Fitting an antibody to the Doc toxin

The site posed a problem of mixed chemistry. On the Doc toxin (Death on curing protein) from Sphingomonas, it combined strands bearing both arginines and hydrophobic side chains with a neighboring acidic loop. A binder had to cover the greasy parts without leaving buried charges unpaired. Our binder was an antibody Fv, and its structures, like every judgment of whether binding rose, fell or held steady, came from computation rather than experiment.

The target sequence was: MKQLRWSRDARSDMSAIDAYYRPRNIPFAQRVLAQAVAAGRMLQQHPQAGQMIDDEGLRKWRVARTPYILLYRDTGTLLHIVRVMHAAQDWQSELP

The starting design was: VH: QVQLVQSGAEVKKPGSSVKVSCKASGYTSDDLYINWVRQAPGQGLEWMGRVLLEEGSTDYAEKFKKRVTITADKSTSTAYMELSSLRSEDTAVYYCARLIYTRFYPGYWGQGTLVTVSS VL: EIVLTQSPDFQSVTPKEKVTITCSANSAVRRIYWYQQKPDQSPKLWVHGTSNLESGVPSRFSGSGSGTDFTLTINSLEAEDAATYYCHHARASGSTFGGGTKVEIK

Predicted structure:
Amino acid sequence: MKQLRWSRDARSDMSAIDAYYRPRNIPFAQRVLAQAVAAGRMLQQHPQAGQMIDDEGLRKWRVARTPYILLYRDTGTLLHIVRVMHAAQDWQSELP
Amino acid sequence: QVQLVQSGAEVKKPGSSVKVSCKASGYTSDDLYINWVRQAPGQGLEWMGRVLLEEGSTDYAEKFKKRVTITADKSTSTAYMELSSLRSEDTAVYYCARLIYTRFYPGYWGQGTLVTVSS
Amino acid sequence: EIVLTQSPDFQSVTPKEKVTITCSANSAVRRIYWYQQKPDQSPKLWVHGTSNLESGVPSRFSGSGSGTDFTLTINSLEAEDAATYYCHHARASGSTFGGGTKVEIK
Repeated sequence: MKQLRWSRDARSDMSAIDAYYRPRNIPFAQRVLAQAVAAGRMLQQHPQAGQMIDDEGLRKWRVARTPYILLYRDTGTLLHIVRVMHAAQDWQSELP
Repeated sequence: QVQLVQSGAEVKKPGSSVKVSCKASGYTSDDLYINWVRQAPGQGLEWMGRVLLEEGSTDYAEKFKKRVTITADKSTSTAYMELSSLRSEDTAVYYCARLIYTRFYPGYWGQGTLVTVSS
Repeated sequence: EIVLTQSPDFQSVTPKEKVTITCSANSAVRRIYWYQQKPDQSPKLWVHGTSNLESGVPSRFSGSGSGTDFTLTINSLEAEDAATYYCHHARASGSTFGGGTKVEIK
């Protein structure tokens, strides 16, 4: 029904996170990957779960037990994961 | 620097089609809706539709849904708006725009493209 | 479909007087955006999220409202404020504009 797609930027974000942590902390690198994938699948089923951060439908969702956030859109037929970013880079939303 | 640069003015006959381009530059991400808005002489702003540059998803205003096709070429960061079956009342300036400011990108409008449909 | 109705269509206002522009939606909306457009120019985003002034917008402007009724106010009109103002509603599926309010200096 609704497709889940990770953008090129989101896949690059995940690769960069993994490349940094895998030689430094394998359990953490594995947790980030697993939790990000799980979050994406949950959002596929519950696309309205994340907080809207602009009026064009960009939303954010915290990746459980990690310091990372998924940025995503629901375009109707597509649940599109746009970026994976560190929560420290999420200093303010302009909505609510 | 963020820019939206549109193709030049066009003169068209009734019944023909027009295709206007809008090149986005200075953006660091392809996650970008490009909106199309027109303004007939002396009239207000009228939203036509939009496209997400990275993956091509579109939304259309009901008024234009049957005559407008909005597309994107991700490789050149360019959006296109094609309006078919032109009538004299389609004479307007056509803008491409980021309609809202986000923390990632400021709102910005292209310079506008005058399309004149003369009978 | 959301329809935004602006009032008045036109105002001619003495310098330093207050300008009030209204935008009414046919059903409740979460928030409104305001654009300023001067003759022969592209519109500029002026207020986002109903009440948040864009960078560089003078503090004499304010936006307010909720539900179906929204207001843009200029508390002391300056010459450079003469323009047409549009309200705008955006949502994940699309956008709509009000009909515009032209503000002139007397």

Residues were numbered sequentially along each chain, with no antibody numbering scheme. Each mutant was made from, and compared with, the best design so far, which I'll call the working design.

Light-chain R91S probably made no difference to binding, going by the prediction. In CDR-L3, the arginine had only grazed target D55, and the serine just brushed D55 and E56. An arginine near an acidic loop can look useful, but this one had formed no salt bridge and apparently had little to lose. The starting design stayed in place.

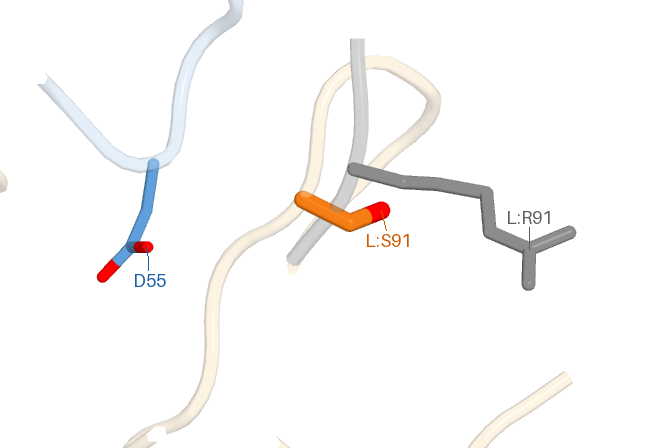
Light-chain R91S beside target D55, with the old side chain in gray, the new one in orange and target residues in blue, as in all the close-ups. The close-ups each come from a single predicted structure, whose polar contacts are dashed; a bond that most other predictions lack is treated as absent in the text.

Heavy-chain Y33L left the binder with a predicted grip that was far tighter. Tyrosine and leucine at this CDR-H1 position both lay against target E56 and R73, so the list of partners did not explain the gain. Nearby, the backbone of heavy-chain D30 gained a hydrogen bond to target D9, and heavy-chain L52 met target H80. Perhaps the smaller side chain let the loops settle more closely. This mutant became the working design.

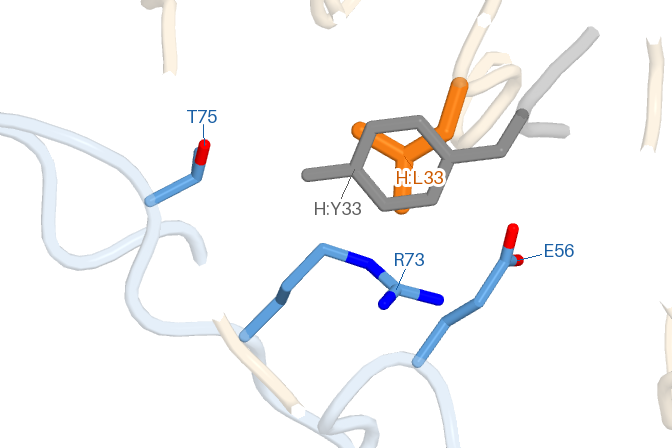
Heavy-chain Y33L with target E56, R73 and T75.

Let's talk about heavy-chain T102Y. It hurt predicted binding badly. The threonine in CDR-H3 had rested on target D54, whereas the tyrosine reached I53, L58 and L71. Those were reasonable partners for an aromatic ring, but the whole pose shifted, and heavy-chain I100 lost target D55 while CDR-H2 came off target H80. The ring may have been too bulky for the existing fit, and threonine stayed.

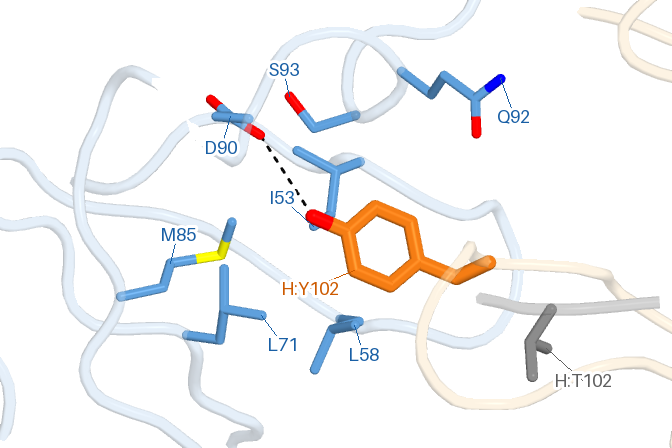
Heavy-chain T102Y with target residues including I53, L58 and L71.

The computed verdict on heavy-chain E54K with light-chain R30V was greatly reduced binding. Heavy-chain E54, in CDR-H2, had formed a salt bridge with target R8, while light-chain R30, in CDR-L1, had only skimmed target M52 and L95. Neither replacement held a steady contact. Putting a positive charge near an arginine was the likelier culprit, although the changes were not tested separately. Both were dropped.

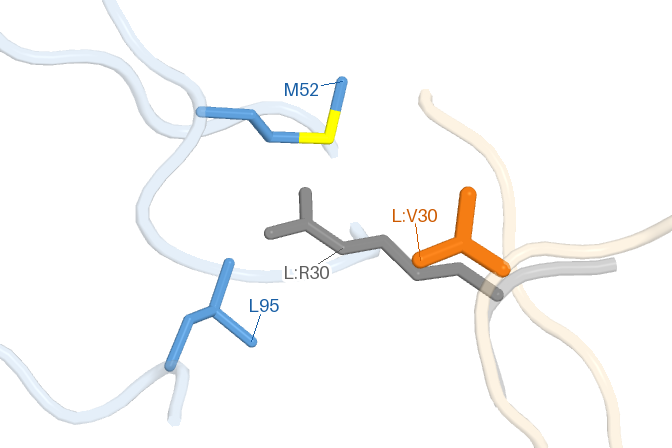
Light-chain R30V with target M52 and L95.

Light-chain A92T probably impaired binding, according to the model. The CDR-L3 alanine had sat at the fringe of target M52, D55, E56 and G57. Threonine pressed against M52, E56 and G57, and its backbone hydrogen-bonded to that of D55. Across the interface, however, CDR-H2 lost its packing on target H80. The closer local fit may have cost something elsewhere, though the contacts gave no clear reason. We kept alanine.

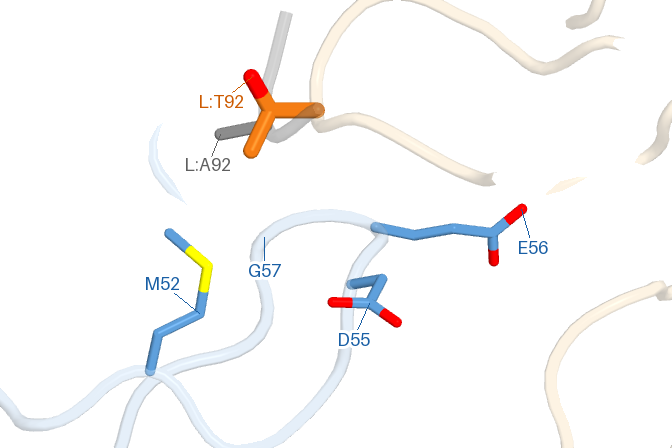
Light-chain A92T with target M52, D55, E56 and G57.

Heavy-chain E55D with light-chain A90S was expected to leave the binder holding on about as tightly. In CDR-H2, the glutamate had lain against target L78 and H80. The shorter aspartate kept L78, gave up H80 and hydrogen-bonded to T75. In CDR-L3, serine only brushed target D55 and E56, where alanine had packed against D55. Gains and losses seemed to balance, and the working design stood.

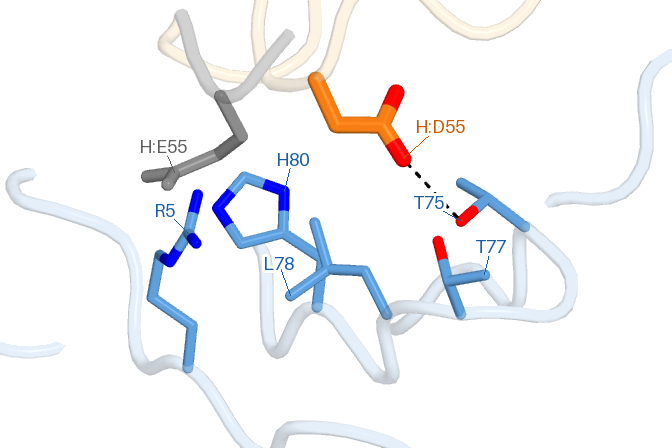
Heavy-chain E55D with target R5, T75, T77, L78 and H80.

Now consider heavy-chain D31V. It severely hurt predicted binding. This CDR-H1 aspartate had formed a salt bridge with target R73 while resting on V82. Valine could offer a hydrophobic surface but nothing to balance the arginine's charge, which plausibly explained the loss. The mutant could not be placed on the target with confidence, so there were no new contacts to interpret. Aspartate stayed.

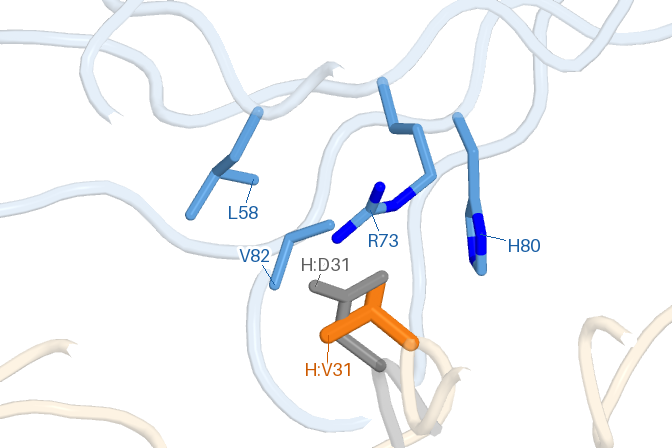
Heavy-chain D31V with target L58, R73, H80 and V82.

For heavy-chain E55Q, the computed verdict was much weaker binding. Glutamine kept the contact with target L78 but lost H80, and CDR-H3 lost packing on target D55 and L58. The aspartate mutant had also let go of H80 without an overall penalty, so that loss was an unlikely explanation. Since glutamine is nearly glutamate's shape, I inferred that the negative charge mattered on this rather basic face. The change was discarded.

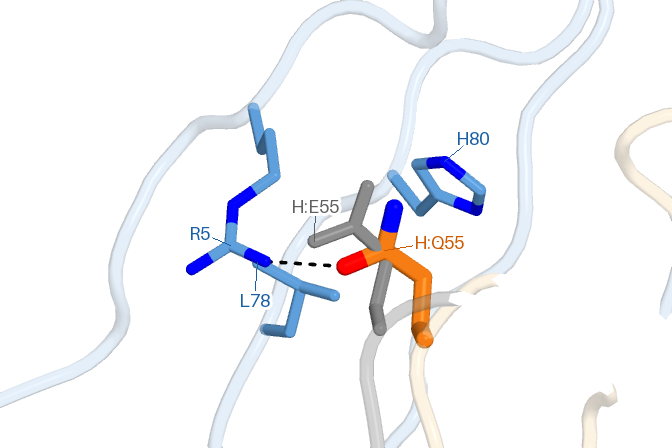
Heavy-chain E55Q with target R5, L78 and H80.

Heavy-chain F104M with light-chain A90M probably impaired binding, and the predicted drop was large. The CDR-H3 phenylalanine had covered target L58, V82 and R83, whereas methionine left that patch for W91. The light-chain methionine touched target E56 as well as D55. Losing a flat ring from the strands could have been costly, as could crowding the acidic loop with a greasy side chain. The pairing left that open, and neither change was kept.

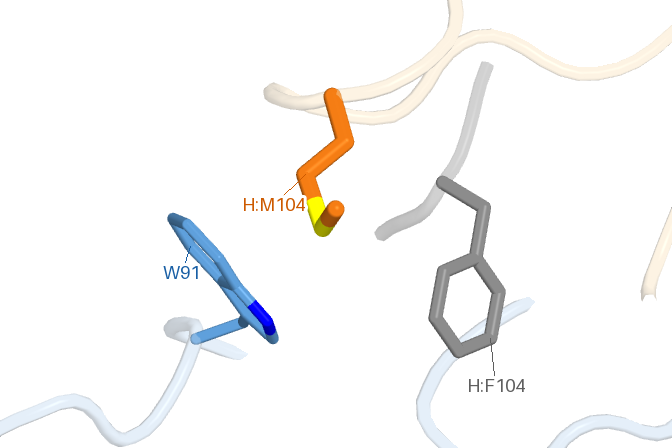
Heavy-chain F104M with target W91, the old binder laid onto the new pose.

Heavy-chain L52Y/F104W left the binder, by prediction, binding more tightly. In CDR-H2, leucine had touched target T75 and H80. Tyrosine kept both, added R73 and hydrogen-bonded to H80. In CDR-H3, tryptophan retained target R83 and exchanged L58 and V82 for L71 and M85. Salt bridges also appeared from heavy-chain R50 to target E56 and from heavy-chain E54 to target R5. Broad rings seemed to suit these strands, though this mutant alone could not divide the credit. It became the working design.

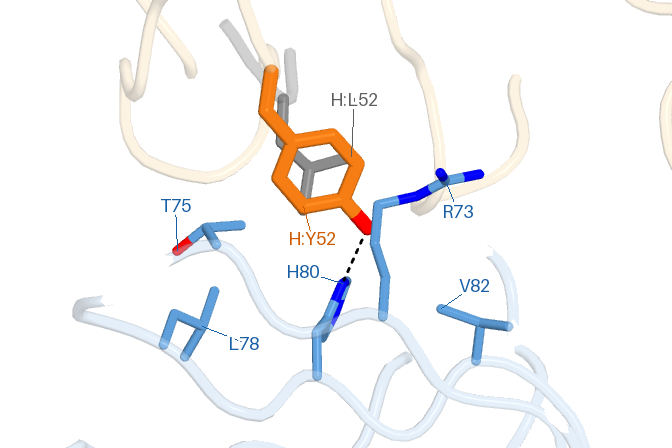
Heavy-chain L52Y with target R73, T75, L78, H80 and V82.

Let's turn to heavy-chain Y27N/D31S. It did great harm to predicted binding. In CDR-H1, the tyrosine had only grazed target D9, and asparagine made no lasting contact. Serine still touched target V82 but lacked aspartate's salt bridge to R73. The change at position 27 could have contributed, but this result and the valine mutant both suggested that R73 needed an acidic partner. We kept neither change.

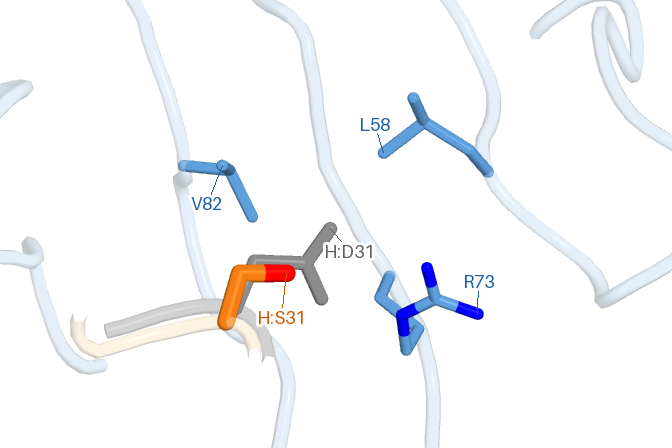
Heavy-chain D31S with target L58, R73 and V82.

The computed verdict on heavy-chain Y52L was sharply reduced binding. This change restored leucine while leaving heavy-chain W104 in place, so it isolated the tyrosine's contribution. Leucine merely skimmed target T75 and H80, without the packing on R73 or the hydrogen bond to H80. Heavy-chain E55 also lost hydrogen bonds it had been making to target T75 and T77. The tyrosine apparently both gripped the target and braced its own loop, and it stayed.

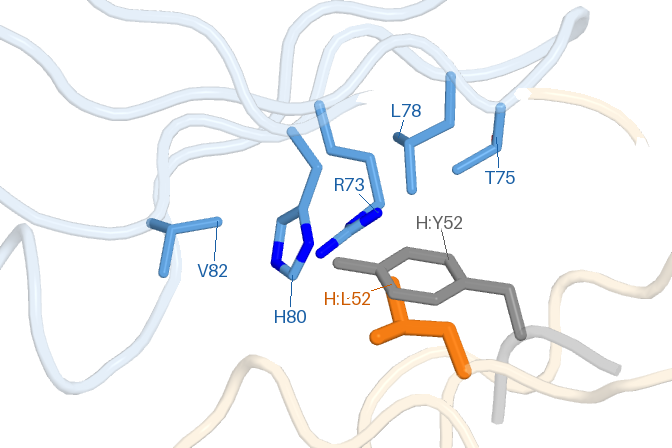
Heavy-chain Y52L with target R73, T75, L78, H80 and V82.

Heavy-chain E55H with light-chain R31Y probably impaired binding, by a wide margin in the prediction. The glutamate had hydrogen-bonded to target T75 and T77. The CDR-L1 arginine had formed a salt bridge with target D55 and lain against L95. Each change replaced a well-placed charge with a largely neutral ring, and no reliable pose emerged. Either might have been responsible, and both were set aside.

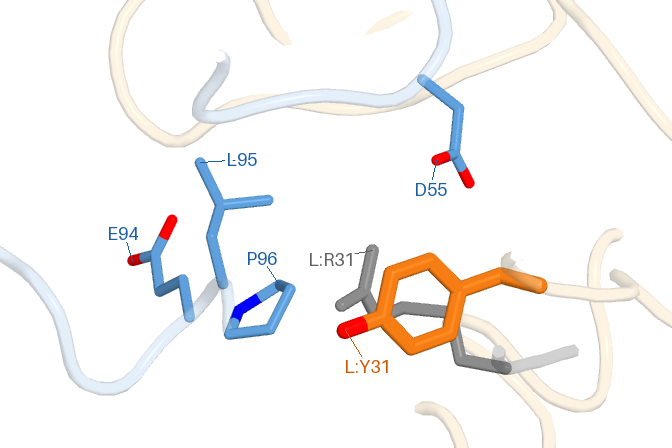
Light-chain R31Y with target D55, E94, L95 and P96.

With heavy-chain E55D/I100V, the binder was expected to hold the target more tightly. Aspartate preserved glutamate's hydrogen bonds to target T75 and T77 and its packing on T75 and L78. In CDR-H3, valine rested on target E56 just as isoleucine had. Elsewhere, the backbone of heavy-chain T28 gained a hydrogen bond to target R8, while heavy-chain S57 lost one to target T75. Shorter side chains may have allowed a snugger fit, but the contacts barely explained the gain, and neither change could claim it alone. Both entered the working design.

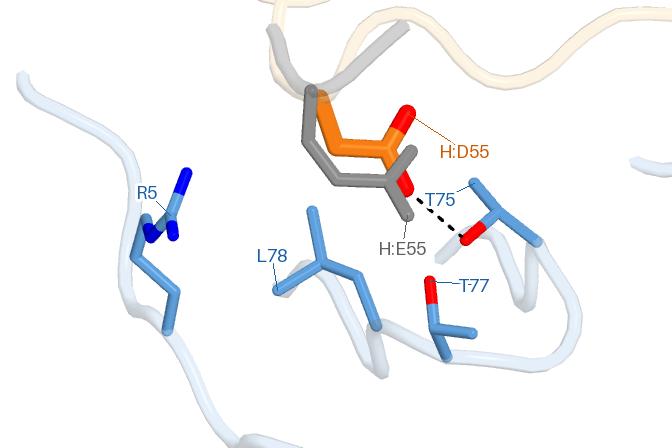
Heavy-chain E55D with target R5, T75, T77 and L78.

Let's look at heavy-chain Y52W/D55V. It hurt predicted binding greatly. Tryptophan held on to target R73 but lost tyrosine's contacts with T75 and H80. Valine kept target L78 but could not hydrogen-bond to T75 or T77. Heavy-chain N35 and R50 also let go of target E56. Hydrophobic surface seemed a poor substitute for the polar groups in CDR-H2, and the working design stood.

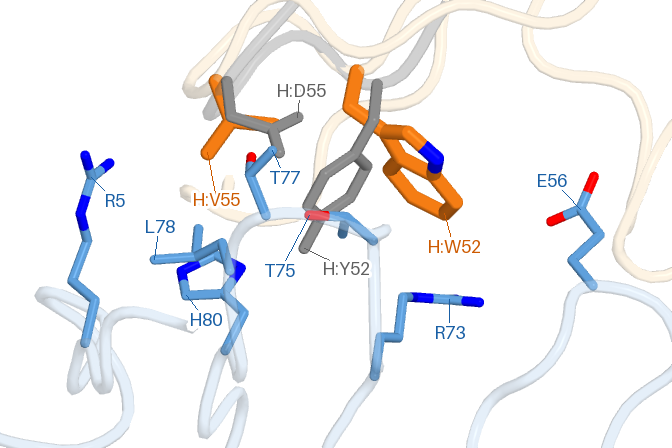
Heavy-chain Y52W/D55V with target residues including R73, T75, T77, L78 and H80.

The computed verdict on light-chain A90S was essentially unchanged binding. Alanine and serine both sat at the edge of target D55 and E56, and the added hydroxyl found no partner on the target. Either small side chain appeared acceptable here, and alanine remained.

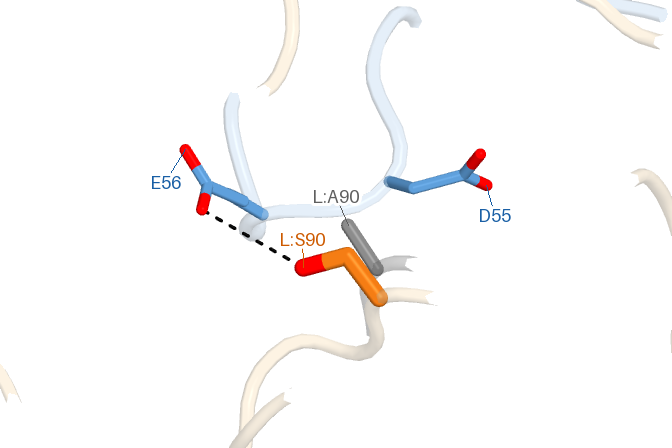
Light-chain A90S with target D55 and E56.

The best design overall therefore carried heavy-chain Y33L/L52Y/E55D/I100V/F104W, with the light chain untouched. It was predicted to bind far better than the start, with a confidently modelled interface.

Its sequence was: VH: QVQLVQSGAEVKKPGSSVKVSCKASGYTSDDLLINWVRQAPGQGLEWMGRVYLEDGSTDYAEKFKKRVTITADKSTSTAYMELSSLRSEDTAVYYCARLVYTRWYPGYWGQGTLVTVSS VL: EIVLTQSPDFQSVTPKEKVTITCSANSAVRRIYWYQQKPDQSPKLWVHGTSNLESGVPSRFSGSGSGTDFTLTINSLEAEDAATYYCHHARASGSTFGGGTKVEIK

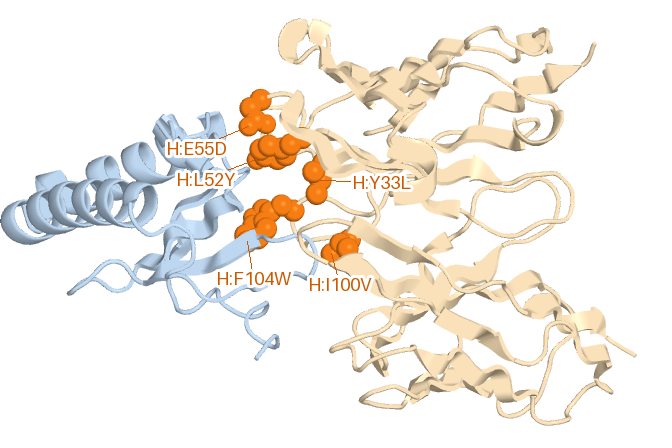
The whole final complex, with the target in pale blue, the binder in pale orange and side chains that differ from the start as orange spheres.

So what did this target want? The predictions favored acids against its basic strands: heavy-chain D31 paired with target R73, heavy-chain E54 with target R5, and an acid at heavy-chain 55 hydrogen-bonding to target T75 and T77. The target's acidic loop was met by the opposite charge, with light-chain R31 on D55 and heavy-chain R50 on E56.

Between those charges, the predictions favored tyrosine at heavy-chain 52, reaching target R73 and H80, and leucine over tyrosine at heavy-chain 33. The best design also had valine at heavy-chain 100 against target E56 and tryptophan at heavy-chain 104 over target L71 and M85, though neither was shown to help by itself. Light-chain 90 and 91 tolerated serine. The things to avoid, on this computed evidence, were neutralizing or reversing the interface charges, trading heavy-chain Y52 for a side chain without its hydroxyl, and adding bulk at heavy-chain 102 or light-chain 92, where new local contacts came with weaker predicted binding.